Start with a tryptophan. It sits on the surface of the target right beside the two active-site cysteines, broad, flat and greasy, and it is the most distinctive thing a binder can meet here. The target is a thiol-disulfide isomerase or thioredoxin from Betaproteobacteria, a family whose paired cysteines make and break disulfide bonds. The sequence shown may be one domain of it.

Target: MTLHRQAATALLALLLPVLAHADTTLGTIPLNTPEGKPAQFSRLQGKLTVVNFWATWCAPCRVEMPMLSAEAKRLAARGVRFVGIALDQPQQVQGFLKQTPVSYPIVLADGDGIELMRNLGNKAGGLPFTVILNEHGQPVKQVLGVLDQKSLMQALPLH

The binder is a minibinder of 85 residues, built from helices.

Starting design: MSEAARIFERLYELLEEALHDPLNIYEFGKAFQELFDLVDEIEDEEIREGYEEFLMKFFEALVRRDPKEMWRAAKEFEEFLRENQ

Modelled complex:
Amino acid sequence: MTLHRQAATALLALLLPVLAHADTTLGTIPLNTPEGKPAQFSRLQGKLTVVNFWATWCAPCRVEMPMLSAEAKRLAARGVRFVGIALDQPQQVQGFLKQTPVSYPIVLADGDGIELMRNLGNKAGGLPFTVILNEHGQPVKQVLGVLDQKSLMQALPLH
Amino acid sequence: MSEAARIFERLYELLEEALHDPLNIYEFGKAFQELFDLVDEIEDEEIREGYEEFLMKFFEALVRRDPKEMWRAAKEFEEFLRENQ
């Protein structure tokens, strides 16, 4: 058994031809804006989709968010979309975003988001957690921990 | 070990406060991050897997802002450790 998170991701890949049949797990869970309006993941996707799991109380999440916001603007023309999934209460997210806005959509998935994270290989619940999806909604990269511009670009399969 | 023991001692202080006062979510988030950062220091596979299960239960309770469930997760892990000594 591997003791490294990246090795756990590789082990999961060996066990899951079913991941191709899971389709877009984000497409099946209820999402809402912080204001409580329903959101559809299919309208948030791009050619590549950077899905960032975060919470207002997560200090390292807050450290990376300005970089993510800048890259969301910069990479939009290349078909890269960013989506933040807040694992927090709507009022807390709304209050945070008033003071610290980002350039990409933020949605909430509550308890469904925790299960989604676990199914994507985040067994211990650490944040921030970033998953990159291809155009079919399939995960092609998972990163647990803080990203900077260099590590984000390394994770993106851009040509 | 004194680092892990200090973090758990701080965690229980935070949990005791949360039974009587508003939840200090940022301090719990800091405590969780410190506990999470220790996962790679656990060499015993069975202990590490039990610790990861504790971390996830604590994380779920933290997301829901439920200090009673955080307390239960911590106590269950302590019992797990005693049973595996």

A word of caution: every structure and every change in binding described here is a model's computed prediction, not something anyone has observed.

The tryptophan is Trp57 of the target. In the starting model, the binder's Ile25, Tyr26, Phe59 and Leu62 all rest against it. Next door is a small, nearly flat patch, Ala124, Gly125 and Gly126, covered by binder residues Phe32, Phe36, Leu55 and Met56. Around the edge the target offers charge: Arg118 and Lys123 are positive, Asp88 is negative. Binder Glu60 pairs with Arg118, and binder Arg65 pairs with Asp88. That is our first template, and we change it a little at a time.

The first mutant is Q33E, on the binder's second helix. It ranks far worse than the template, by the model. Gln33 makes only light contact with the target's Pro60 and Leu127, and with glutamate there the model no longer settles on a way to dock. The change adds a negative charge beside two nonpolar residues, which may be unwelcome, but such light contacts don't explain so large a loss. The template stays.

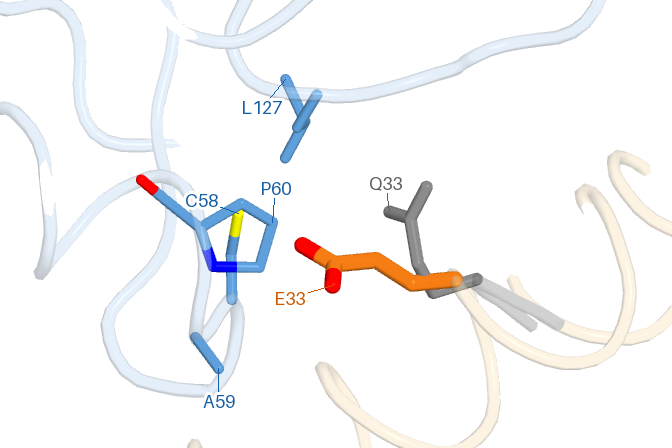
Q33E, with the old side chain in gray, the new one in orange and target residues including Pro60 and Leu127 in blue; the mutant is laid onto the earlier pose. These views use one predicted model apiece and draw its polar contacts as dashes; only those that persist from model to model count as bonds in the text.

Next, E60D, on the third helix. This mutant is less likely to bind, by the model, though it isn't a collapse. Glu60 touches the target's Ile114 and forms a salt bridge with Arg118. Aspartate keeps the first contact and loses the second. The charge is the same but the side chain is shorter, so reach is the likely problem. The binder's Arg65 also loses its packing on Gln92. We keep glutamate.

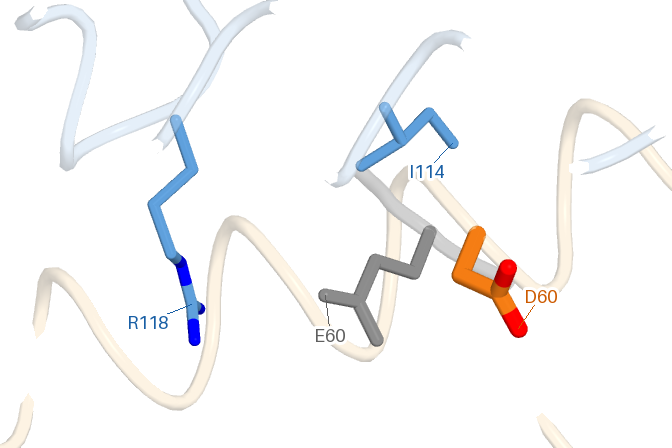
E60D, drawn with target residues Ile114 and Arg118.

Now the loop after the third helix, and R65N. The change is predicted to diminish binding greatly. Arg65 holds a salt bridge with the target's Asp88 and lies against Gln92. Asparagine is shorter and carries no charge, so it can't replace that salt bridge, and the model finds no docking it trusts. The arginine remains in the template.

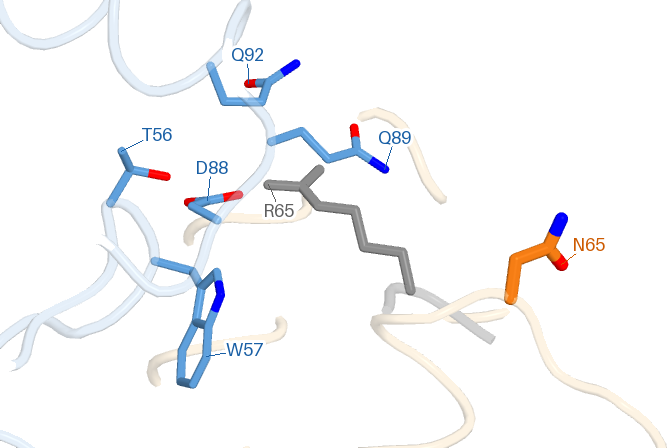
R65N, laid onto the earlier pose, with target residues Asp88, Gln92 and Trp57 among those drawn.

Back on the third helix, F59A. Far worse again, in the model's ranking. Phe59 is the busiest residue in the interface, touching Trp57, Leu87, Ile114, Met117, Gly125 and Leu127 of the target. Alanine is nonpolar too, but tiny, and it probably leaves much of that greasy surface uncovered. The predicted docking falls apart, and Phe59 stays.

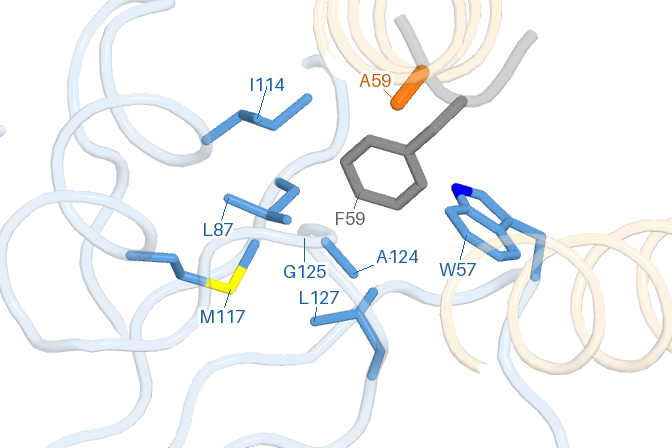
F59A, drawn with target residues including Trp57, Leu87, Ile114 and Met117.

What about a residue away from the interface? L11V is on the first helix, and its predicted binding is about level with the template's. Neither leucine nor valine has a lasting contact with the target. Elsewhere, Val63's backbone picks up a hydrogen bond to Gln89 and Arg65 gains one to Thr56, yet the ranking hardly moves. With no gain to bank, we carry on with leucine.

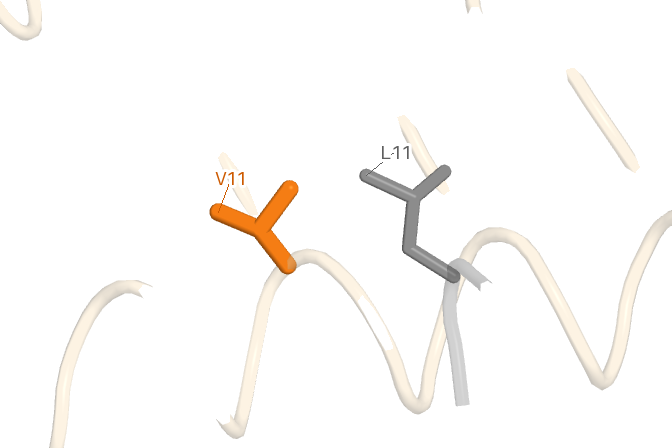
L11V, with the old binder laid onto the new pose; no target residue is close enough to be drawn.

Here is a double mutant, Y26M with L55M. Together the changes make the binder much less likely to bind, by the model. Met26 still touches Trp57, as Tyr26 does, but it isn't aromatic. Met55 keeps only a faint contact with Ala124, where Leu55 packs properly. Either change could be responsible, and this mutant can't tell us which. Both go back.

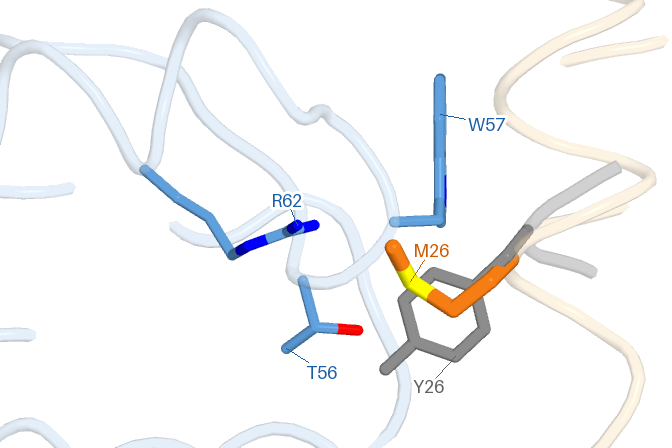
Y26M from the double mutant, drawn with target residues Thr56, Trp57 and Arg62.

The next mutant takes position 55 alone: L55Q. It too ranks far worse. Leu55 packs on the target's Ala124, while glutamine is polar and scarcely meets it. The whole binder shifts in the model, and Phe32, Phe36 and Met56 each lose a contact. A polar side chain facing a nonpolar alanine is a plausible cause. Leucine stays in the template.

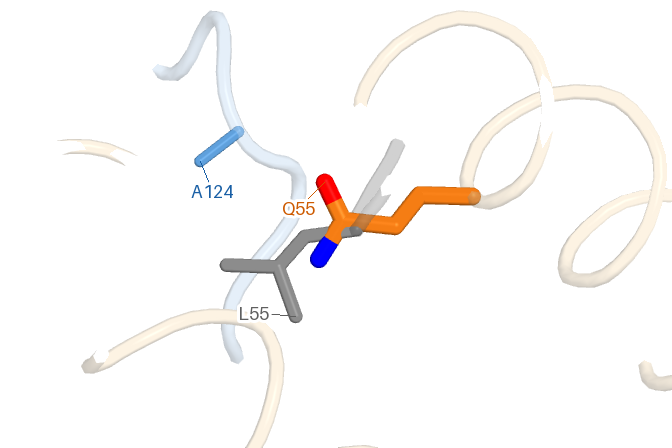
L55Q, drawn with target residue Ala124.

One residue along, M56P. The prediction is a large loss of binding. Met56 lies across the target's Arg118, Lys123, Ala124 and Gly125. Proline fits poorly in the middle of a helix, so the damage may be to the binder's own shape as much as to its contacts. The model has no dependable docking to offer, and we return to methionine.

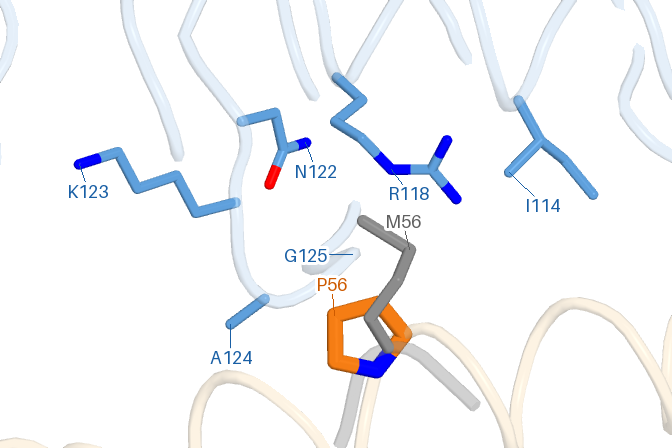
M56P, laid onto the earlier pose, with target residues including Arg118, Lys123 and Ala124.

Tyr26 comes round again, this time alone, as Y26R. By the model, this mutant is far less likely to bind than the template. Tyrosine sets an aromatic ring against Trp57. Arginine is long enough to touch a tryptophan, but it is charged and has no ring, and the predicted docking is lost. The likely lesson is that this spot wants the aromatic side chain. Tyrosine stays.

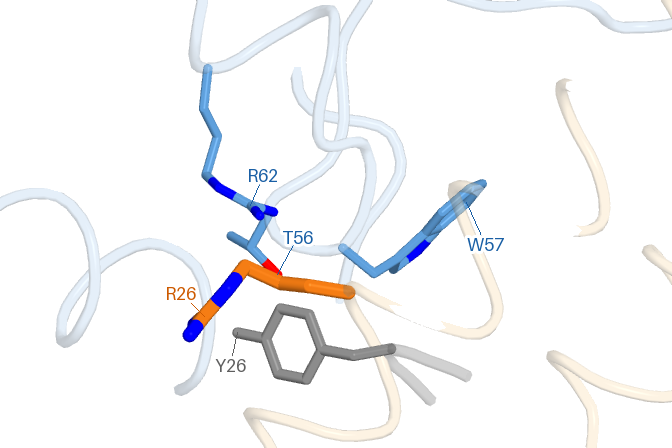
Y26R, laid onto the earlier pose, with target residues Thr56, Trp57 and Arg62.

And Arg65 again, now as R65G. The model ranks it much worse. Glycine has no side chain at all, so both the salt bridge with Asp88 and the packing on Gln92 have nothing to make them. As with asparagine, no convincing docking emerges. The arginine is kept.

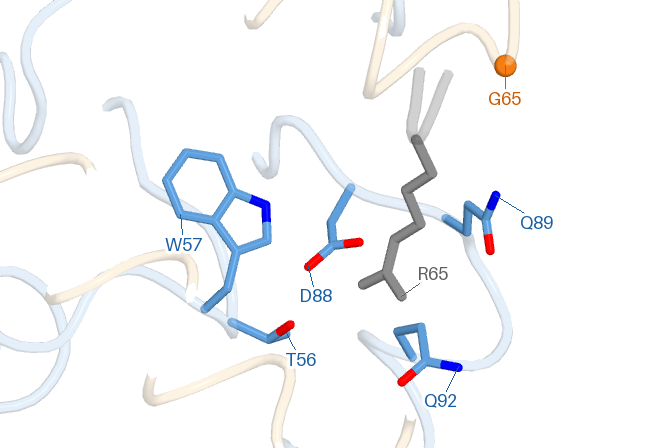
R65G, laid onto the earlier pose, with target residues Asp88, Gln89 and Gln92 among those drawn.

Another double: R48K with M56K, both on the third helix. Predicted binding drops sharply. Arg48 has no steady contact with the target, and lysine keeps its charge. Met56 is the one at the interface, and a lysine there brings positive charge towards the target's Arg118 and Lys123. That repulsion is the likelier culprit, though the pair was never separated. Neither change is carried forward.

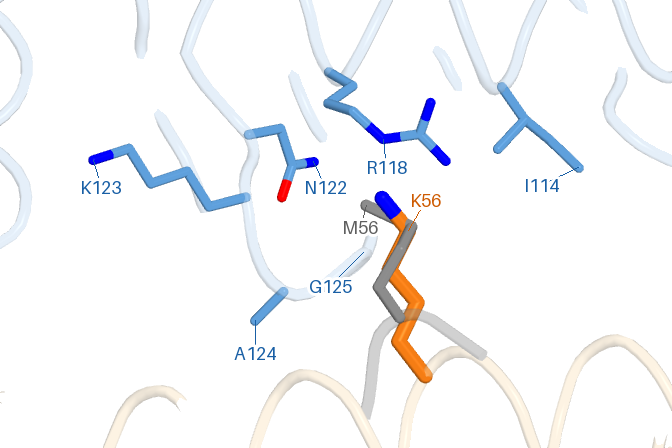
M56K from the double mutant, laid onto the earlier pose, with target residues including Arg118, Lys123 and Ala124.

Then K57S, right beside it. This one ranks worse, without falling as far as the last. Position 57 doesn't touch the target with either side chain, so the cause isn't visible at the residue itself. What does change is nearby: Leu55 loses Ala124, and Phe32 swaps Gly125 for Trp57. Why serine should bring that about, the contacts don't say. Lysine stays.

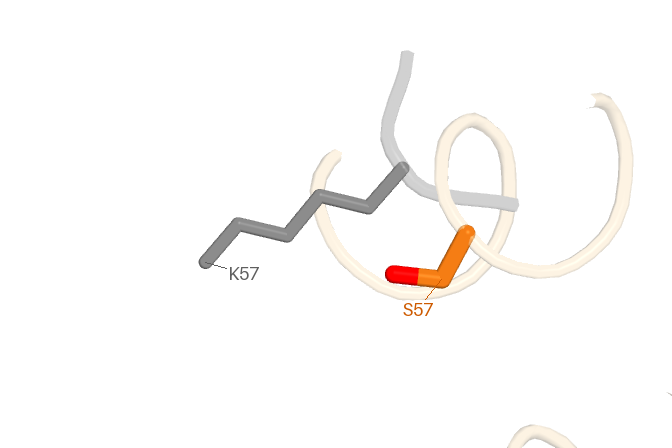
K57S; no target residue is close enough to be drawn.

Next, F36Q together with R64K. This mutant is more likely to bind than the template, by the model. Phe36 packs on Ala124, Gly126 and Leu144 of the target. Gln36 gives up Leu144, keeps the other two, and its side chain now hydrogen-bonds to their backbone. That may be what helps, since small residues leave their polar backbone within reach. Lys64, like Arg64, has only a passing contact with the target. The two changes arrive together, so the credit can't be divided. Both enter the template.

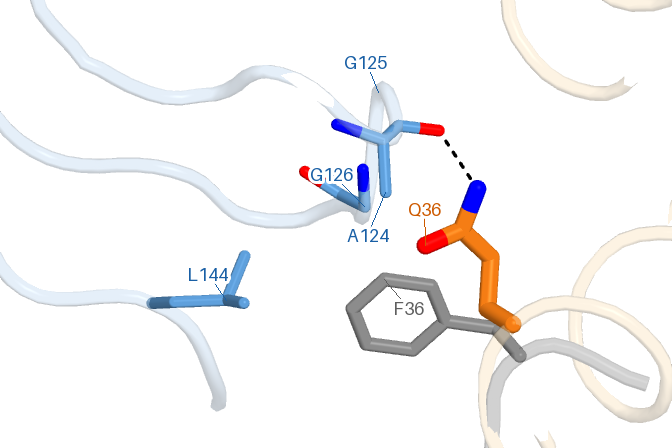
F36Q from the double mutant, drawn with target residues Ala124, Gly125, Gly126 and Leu144.

On this new template, F32L comes with Q36M. The pair is predicted to diminish binding severely. Phe32 packs on Trp57 and Gly125, and leucine gives up its ring. Met36 can't make the hydrogen bonds that Gln36 makes to the backbone of Ala124 and Gly126. Either loss could matter, and the model reaches no reliable docking from which to judge. We go back to Phe32 and Gln36.

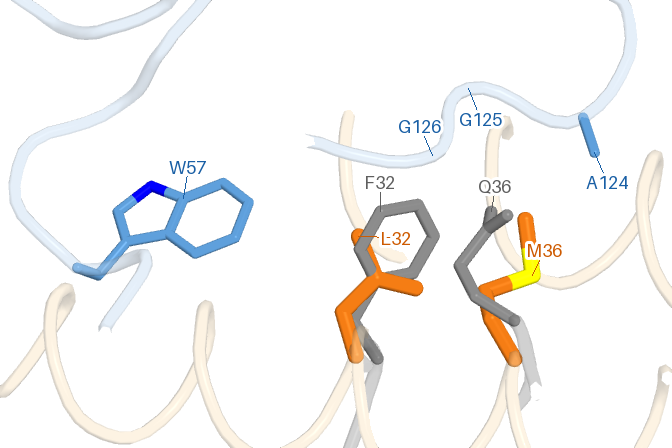
F32L and Q36M, laid onto the earlier pose, with target residues Trp57, Ala124, Gly125 and Gly126.

Position 59 returns, now as F59L. The change is predicted to boost binding. Leu59 touches fewer target residues than Phe59 did, holding on to Trp57, Ile114 and Gly125. Even so, Tyr26 now reaches Arg62, and Arg65 gains a hydrogen bond to Thr56. Leucine may be large enough to cover the greasy centre, as alanine is not, while letting its neighbours settle better. Leu59 joins the template.

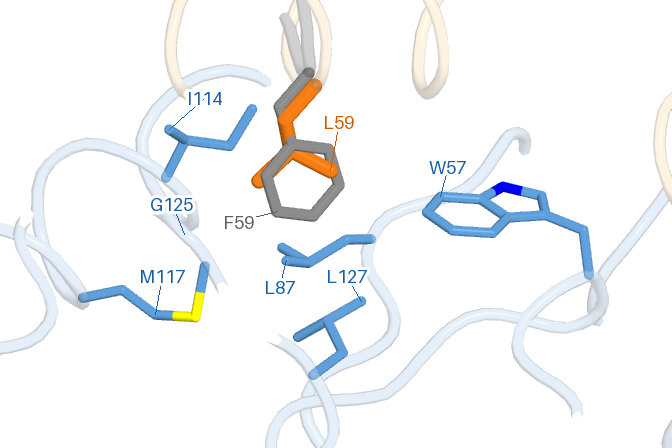
F59L, drawn with target residues including Trp57, Ile114, Met117 and Gly125.

With that template, Arg65 is changed once more: R65S. Far worse, says the model. Arg65 now hydrogen-bonds to Thr56 and Gln92 as well as pairing with Asp88. Serine is small and uncharged, and only grazes Gln89 and Gln92. Tyr26 loses Arg62 too. Arginine goes back in.

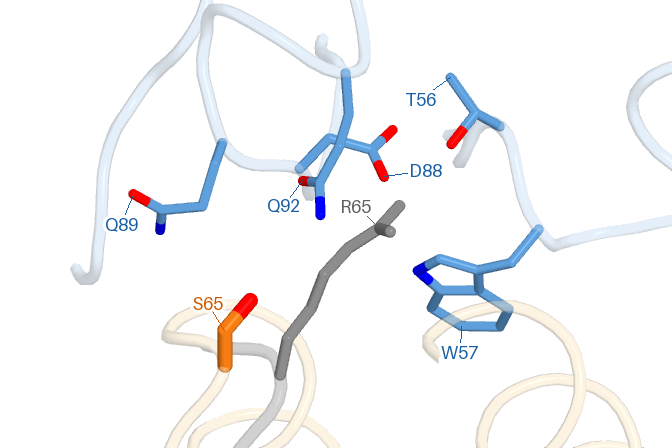
R65S, drawn with target residues Thr56, Trp57, Asp88, Gln89 and Gln92.

So the best design overall is the template carrying F36Q, R64K and F59L, and the model ranks it far better than the start.

Final design: MSEAARIFERLYELLEEALHDPLNIYEFGKAFQELQDLVDEIEDEEIREGYEEFLMKFLEALVKRDPKEMWRAAKEFEEFLRENQ

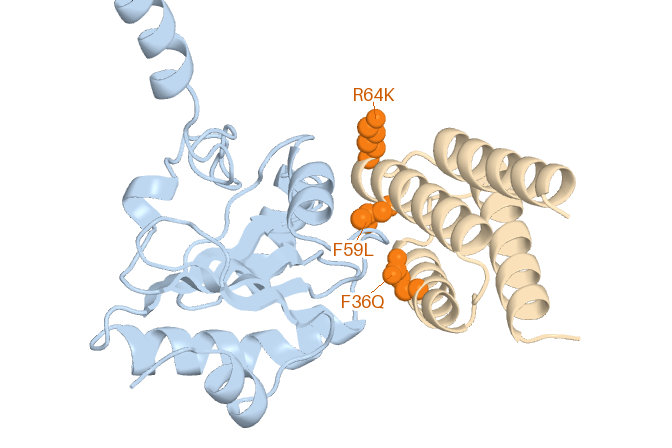
The whole final complex, target in pale blue and binder in pale orange, with the side chains that differ from the start shown as orange spheres.

What does this target want from a binder? The predictions favor a greasy centre set against Trp57. Ile25, Tyr26, Phe32, Leu59 and Leu62 supply it. At 26, keep the aromatic ring: arginine alone fails badly, and methionine fails in company with another change. At 59, use a large nonpolar side chain. Leucine ranks above phenylalanine, and alanine is far too small.

Over Ala124 and its glycines, keep Leu55, since glutamine does badly there. Met56 is best left alone: proline fails, and lysine fails in a pair. At 36, glutamine looks good for its hydrogen bonding to backbone, but its gain came alongside R64K, and its loss alongside F32L.

At the rim, match the charges. Arg65 facing Asp88 is the firmest demand of all, because asparagine, glycine and serine each cost a great deal. Facing Arg118 and Lys123, the binder does well to show acids. Shortening Glu60 to aspartate hurts, although in the final model it is Glu53 that pairs with Arg118, while Glu60 rests on Ile114.

And avoid assuming that a quiet position is a free one. L11V costs nothing, but K57S does some harm and Q33E a great deal, for reasons the contacts don't show.